# What makes a better minibinder for ribosome-binding factor A: notes on one design run

The target is ribosome-binding factor A from a Parcubacteria group bacterium: MSNFRDIKIENRVKELSASFIEREASPSSLITVTRVLMSKDSKKAKIMISVLPKEKENAAYGFIKRNLGEMRKYISSSLKINPIPFLDVEIDEGEKNRQKIDELLNNS
The binder is an 82-residue minibinder, and the starting design reads: MSFESVFREEFGRVTGARSPEELRRQLEYMGEEGHIYYLQFLQLYRLYRRGRFTPEDEELLRRLIEEIREEIRRRRRAAAAR

Modelled complex:
Amino acid sequence: MSNFRDIKIENRVKELSASFIEREASPSSLITVTRVLMSKDSKKAKIMISVLPKEKENAAYGFIKRNLGEMRKYISSSLKINPIPFLDVEIDEGEKNRQKIDELLNNS
Amino acid sequence: MSFESVFREEFGRVTGARSPEELRRQLEYMGEEGHIYYLQFLQLYRLYRRGRFTPEDEELLRRLIEEIREEIRRRRRAAAAR
């Protein structure tokens, strides 16, 4: 059964991380937060991103990775809920992630 | 070139879509990659609607269209090889 609180936290983290990135990132690339995945213990949140154009992926990933602490501060100041999860970032591979998820579901 | 010009000339020709709603439906048939393309499109569309669409955003929109066009070609080749 999904945790209603976790779903609300995921949506807020998605919105606020996107806002942080829009404010701080280079205008030469489009960084899109596609989803947020919470760890089982709800202590970590993985920010999934896609980058356009693809040539800018490594730069965008590095920028966000270096700024995860500042992003967490931004989210924390905007939410009155504490503690918020620790953040990480990962490139959303799309079809690769779907196939991995399908494999896990089939083996369960 | 404005968002509407790029959308009408490029997306309309490649996808057949006349509106963001039709584009969503067509991209969703492409699975997870299509969903990601749609989210990228929505982000650029929101900037356009807010009057914040820059020349850099226009170039990003053209690049998005090219990536969608290439993915459509890739899927057609895969279907033909079946």

The structures and the changes in binding described here are all computed, and none has been measured.

The site on the target combines two strands with the loops beside them. One strand supplies Leu30, Ile31, Thr32, Thr34 and Arg35, and the other supplies Ser50, Val51 and Leu52. Around them lie Pro27, Ser28 and Ser29, then Pro53, and further off Asp92, Gly94 and Glu95. It is therefore a greasy and polar surface with charges at its edges.

The binder meets it with two helices. On helix 3, Glu32 pairs with the target's Arg35, Ile36 and Leu39 pack against Thr34, and Gln40, Gln43 and Leu44 reach Leu30. On helix 4, Leu60, Arg63 and Leu64 cover Ser29, Leu30, Leu52 and Pro53. In each trial, mutations are made in the parent, the best design so far, and the mutant is compared with it.

## 1. Gln43Pro + Leu60Val

The parent is the starting design. Its Gln43, on helix 3, packs on the target's Leu30 and hydrogen-bonds to Thr32 and to the backbone of Ile31. Leu60, on helix 4, packs on Ser29, Leu30 and Leu52.

The mutant is far less likely to bind, by the model, and the parent stays. No reliable placement on the target emerges, so there are no new contacts to read. A likely reason is that proline disrupts the middle of a helix, though the valine could also contribute.

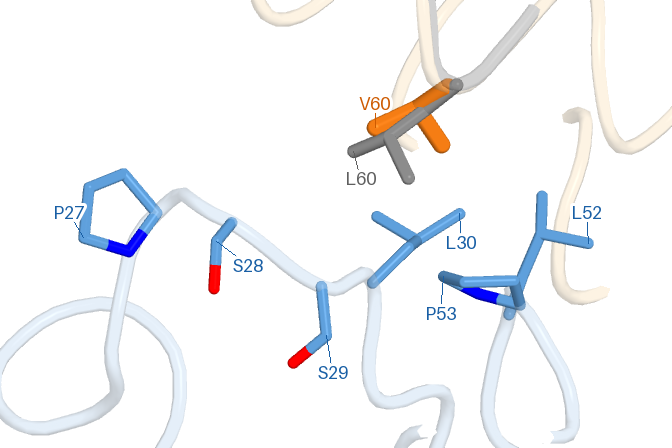
Close-up of Leu60Val laid onto the parent's pose, with the old side chain gray, the new one orange and the target's residues, Pro27 to Leu30, Leu52 and Pro53, blue. The close-ups each come from a single predicted structure, whose polar contacts are dashed; some don't hold up in repeat predictions, and the text doesn't count them.

## 2. Gln43His + Glu56Arg

Position 43 comes up again, with the contacts just described. Glu56, on helix 4, makes only slight contact with the target's Pro27.

This double mutant is predicted to improve binding, and it becomes the parent. His43 keeps both hydrogen bonds and packs on Thr32 as well as Leu30, while Arg56 hydrogen-bonds to the backbone of Ser28. The pose shifts, and Gln40 loses its packing on Leu30. Histidine probably suits this spot because its ring can pack and hydrogen-bond at once, but the two mutations are not separated.

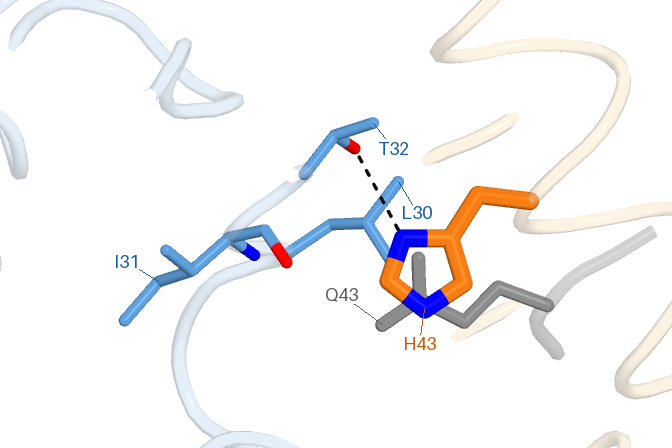
Close-up of Gln43His with the target's Leu30, Ile31 and Thr32.

## 3. Gly31Gln + Gln40Met + His43Phe + Leu44Met

Gly31 sits in a loop without steady target contact. The other three are on helix 3: Gln40 hydrogen-bonds to Ser50, His43 holds Leu30, Ile31 and Thr32, and Leu44 packs on Leu30.

Predicted affinity is much lower, and the parent is kept. The model finds no dependable pose. Methionine and phenylalanine side chains cannot replace the hydrogen bonds made at 40 and 43, which may be the main cost, but four mutations together leave the blame open.

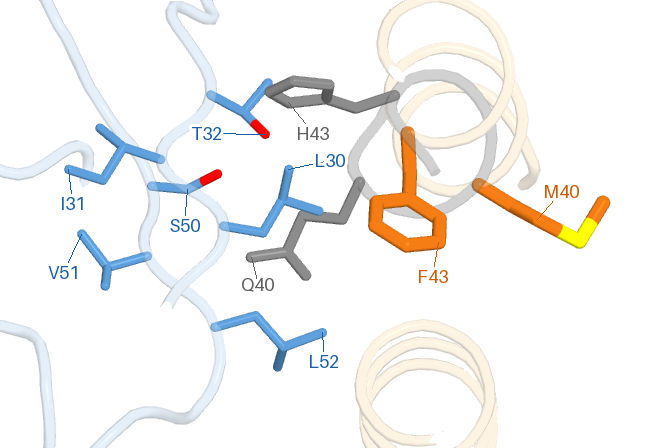
Close-up of His43Phe and Gln40Met with the target's Leu30 to Thr32 and Ser50 to Leu52.

## 4. Leu60Val + Arg74Tyr

Leu60 packs on Ser29, Leu30 and Leu52 of the target. Arg74, further along helix 4, has no steady contact with it.

The pair is predicted to impair binding, so the parent remains. Val60 still packs on Leu30 and Leu52 but no longer on Ser29, and Tyr74 touches nothing on the target. The pose shifts too, bringing Gln40 against Leu52 and Arg56 against Pro27. Valine is smaller than leucine and probably fills this patch less well.

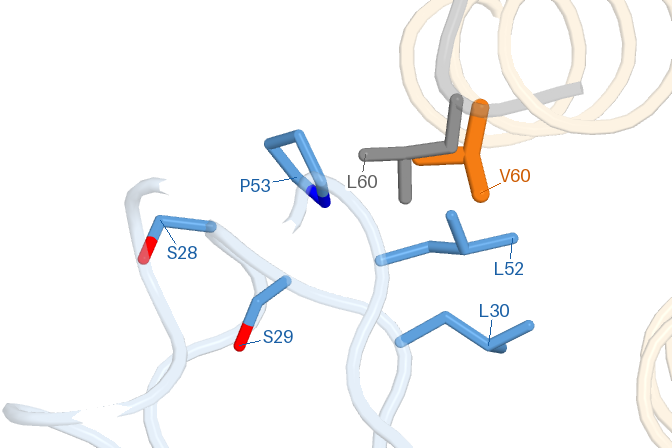
Close-up of Leu60Val with the target's Ser28 to Leu30, Leu52 and Pro53.

## 5. Arg76Ala + Arg82Phe

Both residues lie near the binder's C-terminus, Arg76 at the end of helix 4 and Arg82 in the tail. Neither has steady contact with the target.

Predicted binding is essentially unchanged, and the parent carries on. Ala76 and Phe82 do not reach the target either, which fits the flat result.

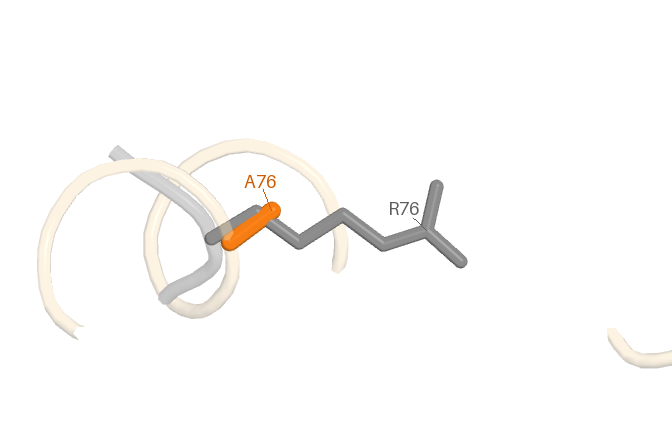
Close-up of Arg76Ala, with the old binder laid onto the new pose and no target residue near enough to draw.

## 6. Gln40Asp + Leu44Arg

On helix 3, Gln40 hydrogen-bonds to the target's Ser50, and Leu44 packs on its Leu30.

The mutant is expected to hurt binding badly, and the parent holds its place. Again the model cannot settle the binder on the target. Arg44 would put a positive charge against greasy Leu30, a plausible cause, although Asp40 is not cleared.

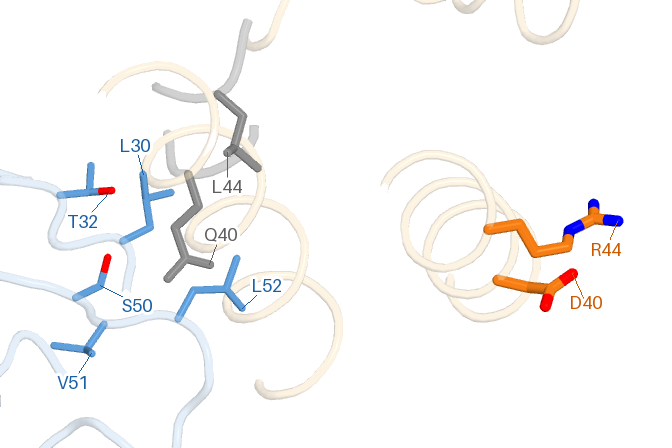
Close-up of Gln40Asp and Leu44Arg laid onto the parent's pose, with the target's Leu30, Thr32 and Ser50 to Leu52.

## 7. Arg63Tyr + Arg75Asp

Arg63, on helix 4, packs on the target's Pro53 and forms a salt bridge with its Glu55. Arg75 has no steady target contact.

By the model, this mutant is about as likely to bind as the parent, which is retained. Tyr63 gives up the salt bridge but packs on both Leu52 and Pro53, and Asp75 remains out of contact. The lost charge pair and the added packing may roughly cancel.

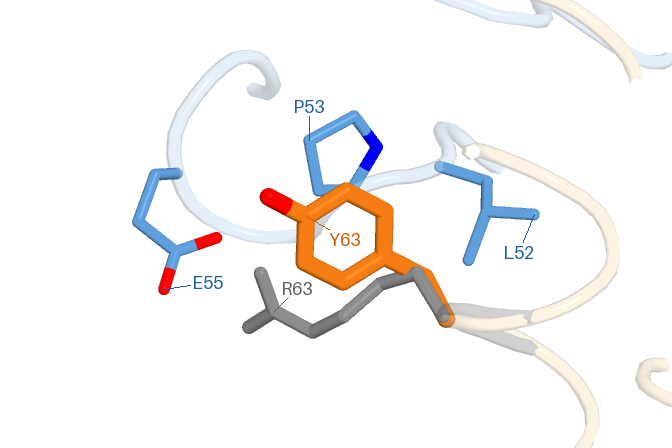
Close-up of Arg63Tyr with the target's Leu52, Pro53 and Glu55.

## 8. Ile36His + Leu64Phe

Ile36, on helix 3, packs on Thr34 and Asp92 of the target. Leu64, on helix 4, packs on Leu52.

Predicted affinity is lower, and the parent stands. His36 hydrogen-bonds to Asp92, side chain and backbone, but no longer packs on Thr34. Phe64 still packs on Leu52. Elsewhere Arg56 gains a hydrogen bond to the backbone of Pro27, and the binder's Glu67 comes near the target's Glu55, a like charge. Perhaps the polar contacts do not repay the lost greasy one, though Phe64 may matter too.

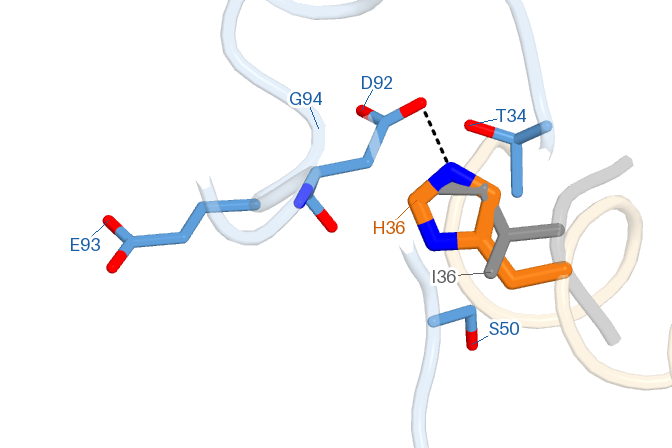
Close-up of Ile36His with the target's Thr34, Ser50 and Asp92 to Gly94.

## 9. His35Arg + Leu60Phe

The binder's His35, on helix 3, has no steady target contact. Leu60 packs on Ser29, Leu30 and Leu52.

The double mutant is more likely to bind, by the model, and becomes the new parent. Phe60 covers Ser28, Ser29, Leu30, Leu52 and Pro53. The binder's Arg35 forms a salt bridge with Asp92 and hydrogen-bonds to the backbone of Thr34, despite lying near the target's own Arg35. Arg56 also packs on Pro27. The larger, aromatic Phe60 probably helps by covering more surface, but Arg35 may share the credit.

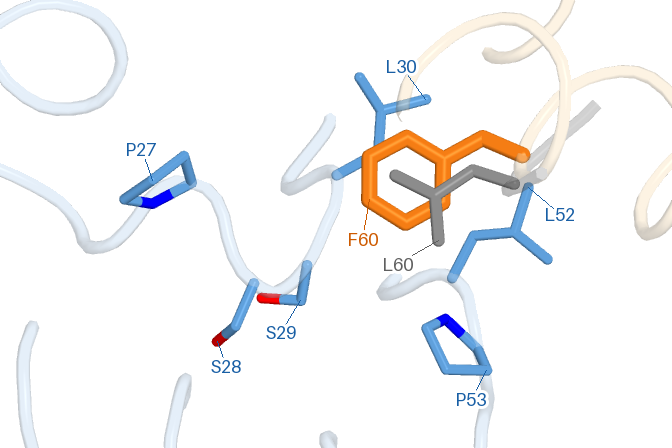
Close-up of Leu60Phe with the target's Pro27 to Leu30, Leu52 and Pro53.

## 10. Glu32Arg + Arg35Phe + Ile36Glu + Arg56Glu

Glu32 pairs with the target's Arg35 and also contacts Gly94 and Glu95. The binder's Arg35 holds Asp92 and the backbone of Thr34, Ile36 packs on Thr34 and Asp92, and Arg56 contacts Pro27.

This quadruple mutant is predicted to impair binding severely, so the parent is unchanged. No pose can be trusted. Arg32 would face the target's Arg35 with a like charge, one probable fault among four mutations.

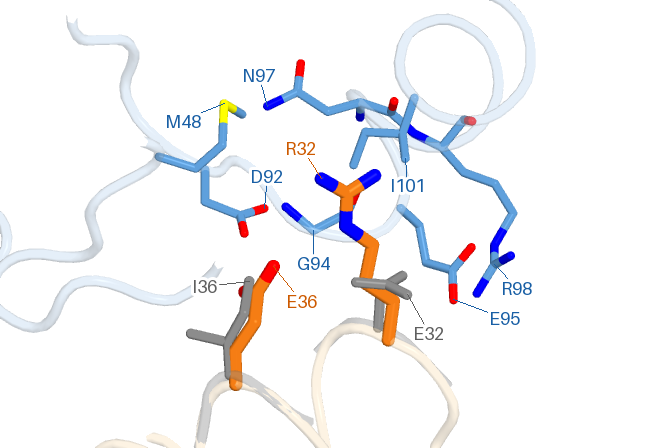
Close-up of Glu32Arg and Ile36Glu laid onto the parent's pose, with target residues including Asp92, Gly94 and Glu95.

## 11. Glu28Ala + Ala78Glu

Glu28 is on helix 2 and Ala78 near the end of helix 4. Neither has steady contact with the target.

The mutant is expected to help binding, and it takes over as parent. Yet Ala28 and Glu78 do not touch the target either, so the contacts do not explain the gain.

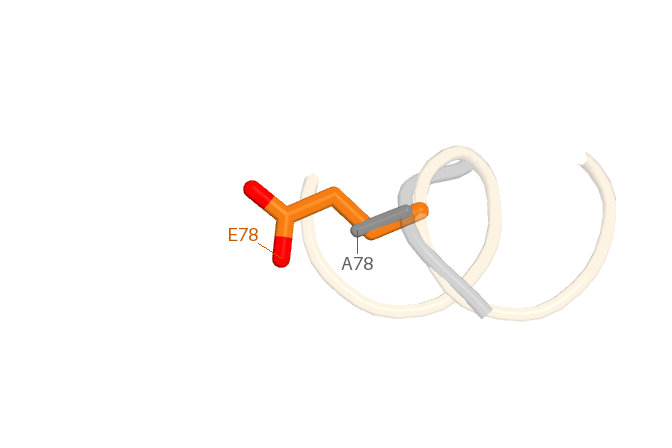
Close-up of Ala78Glu, with no target residue near enough to draw.

## 12. Met1Ser + Gln26Thr + Gln40Glu + Arg63Leu

Met1 and Gln26 are away from the target. Gln40 hydrogen-bonds to Ser50 and packs on Leu52, and Arg63 has its salt bridge with Glu55.

Predicted affinity is higher, and this mutant becomes the parent. Glu40 keeps the hydrogen bond to Ser50 and packs on Thr32, Ser50 and Leu52. Leu63 swaps the salt bridge for packing on Pro53, while Glu32 loses its packing on Glu95. Glutamate is about as long as glutamine and still polar, which may be why it fits at 40, but the gain belongs to the set.

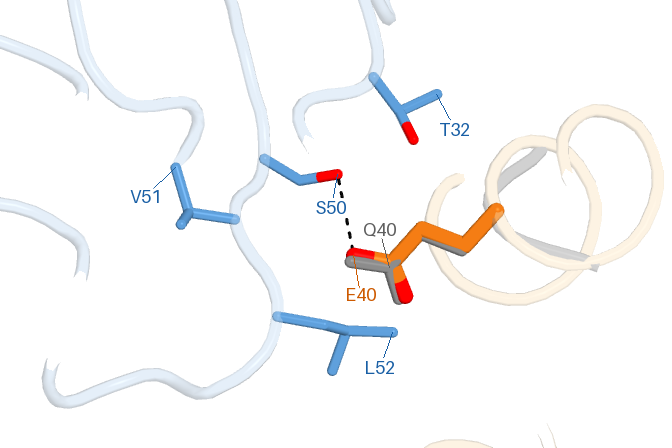
Close-up of Gln40Glu with the target's Thr32 and Ser50 to Leu52.

## 13. Glu32Gln + Glu40Ser + Arg52Tyr + Leu64Trp

Glu32 has its salt bridge with the target's Arg35, and Glu40 its contacts with Thr32, Ser50 and Leu52. Arg52, in a loop, only grazes Glu22, and Leu64 packs on Leu52.

The mutant is much less likely to bind, by the model, and the parent is kept. The predicted complex loses its definition. Neutral Gln32 cannot form the salt bridge with Arg35, which may contribute, but nothing isolates it.

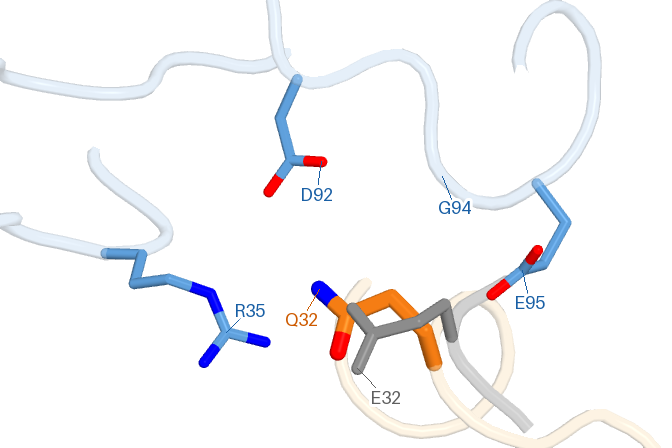
Close-up of Glu32Gln laid onto the parent's pose, with the target's Arg35, Asp92, Gly94 and Glu95.

## 14. Ala17Ile + Leu39Ala

Ala17 lies in a loop with no steady target contact. Leu39, on helix 3, packs on the target's Thr34.

Binding is predicted to suffer greatly, and the parent survives. No clear pose is returned. Alanine is probably too small to replace Leu39 against Thr34, though Ile17 could be at fault as well.

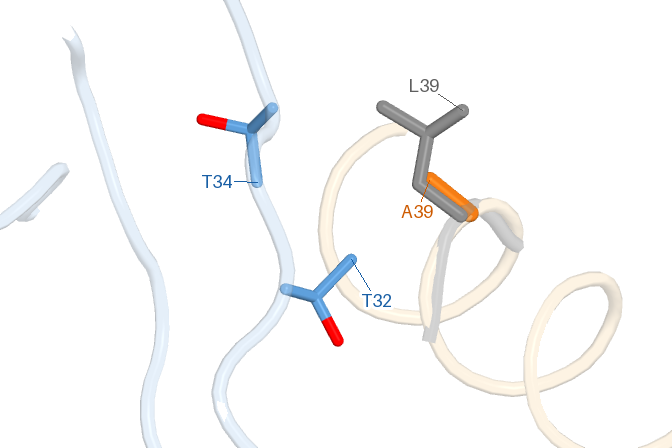
Close-up of Leu39Ala laid onto the parent's pose, with the target's Thr32 and Thr34.

## 15. Ile36Leu + His43Trp + Leu44Met + Phe60Tyr

All four positions touch the target: Ile36 at Thr34 and Asp92, His43 at Leu30 and Thr32, Leu44 at Leu30, and Phe60 across Ser28, Ser29, Leu30 and Leu52.

Predicted affinity falls steeply, and the parent stays in place. The model offers no firm pose. Three of the swaps are modest, whereas tryptophan is much bulkier than histidine and may not fit, but this remains a guess.

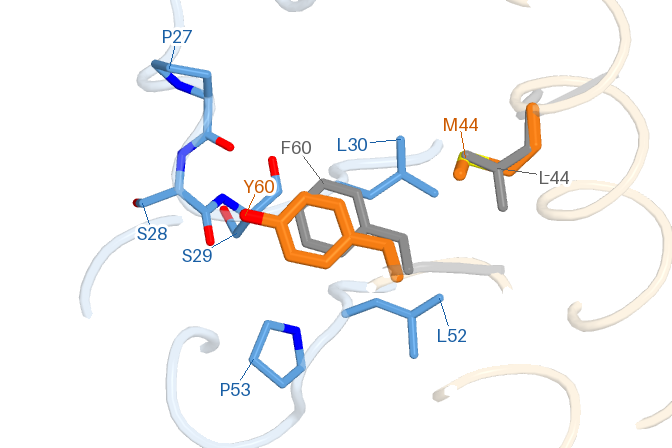
Close-up of Phe60Tyr and Leu44Met laid onto the parent's pose, with the target's Pro27 to Leu30, Leu52 and Pro53.

## 16. Ala17Ile + Tyr38Met

Ala17 returns, here with Tyr38 of helix 3. Neither has steady contact with the target.

The mutant is expected to hurt binding strongly, and the parent is retained. Its placement is too uncertain to read, and the parent's contacts offer no explanation. Damage to the binder's own fold is possible.

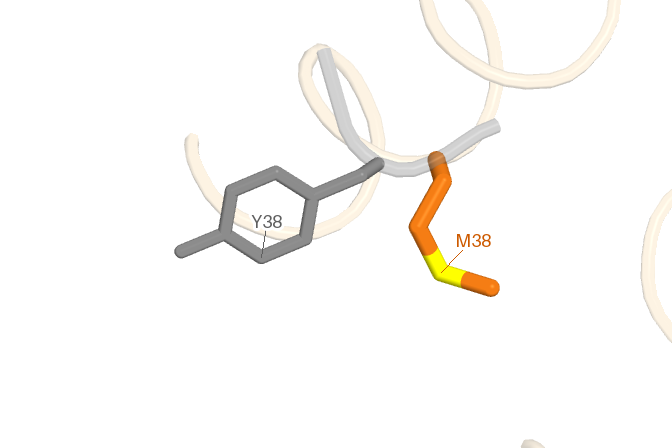
Close-up of Tyr38Met laid onto the parent's pose, with no target residue near enough to draw.

## The final design

The best design is the mutant from trial 12, predicted to bind far better than the starting design: SSFESVFREEFGRVTGARSPEELRRTLAYMGEEGRIYYLEFLHLYRLYRRGRFTPRDEEFLRLLIEEIREEIRRRRREAAAR

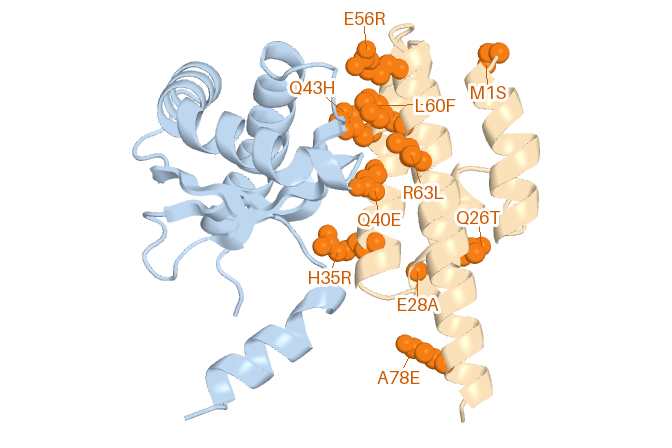
The whole final complex, with the target pale blue, the binder pale orange and the side chains that differ from the start as orange spheres.

## What this target wants from a binder

The predictions favor a greasy core with polar and charged contacts around it. On helix 4, position 60 wants a large greasy side chain over Ser29, Leu30 and Leu52: phenylalanine appears in a gain, valine in two losses. Leucine at 64 is best left alone, since phenylalanine and tryptophan both come with losses. Position 63 is more tolerant, accepting arginine, tyrosine or leucine beside Pro53.

On helix 3, keep Ile36, Leu39 and Leu44, because every mutant that changes them is predicted to be worse. Position 43 favors a side chain that packs on Leu30 and hydrogen-bonds to Thr32, as histidine does. Position 40 favors a long polar one near Ser50, glutamine or glutamate, rather than aspartate, serine or methionine.

At the edges, keep Glu32 opposite the target's Arg35, and favor arginine at 35 and 56 of the binder. Avoid proline within helix 3, and be wary of changing Ala17, which is mutated in two large losses without touching the target. Most of these mutations were tested in company, so each lesson is a lead to test singly.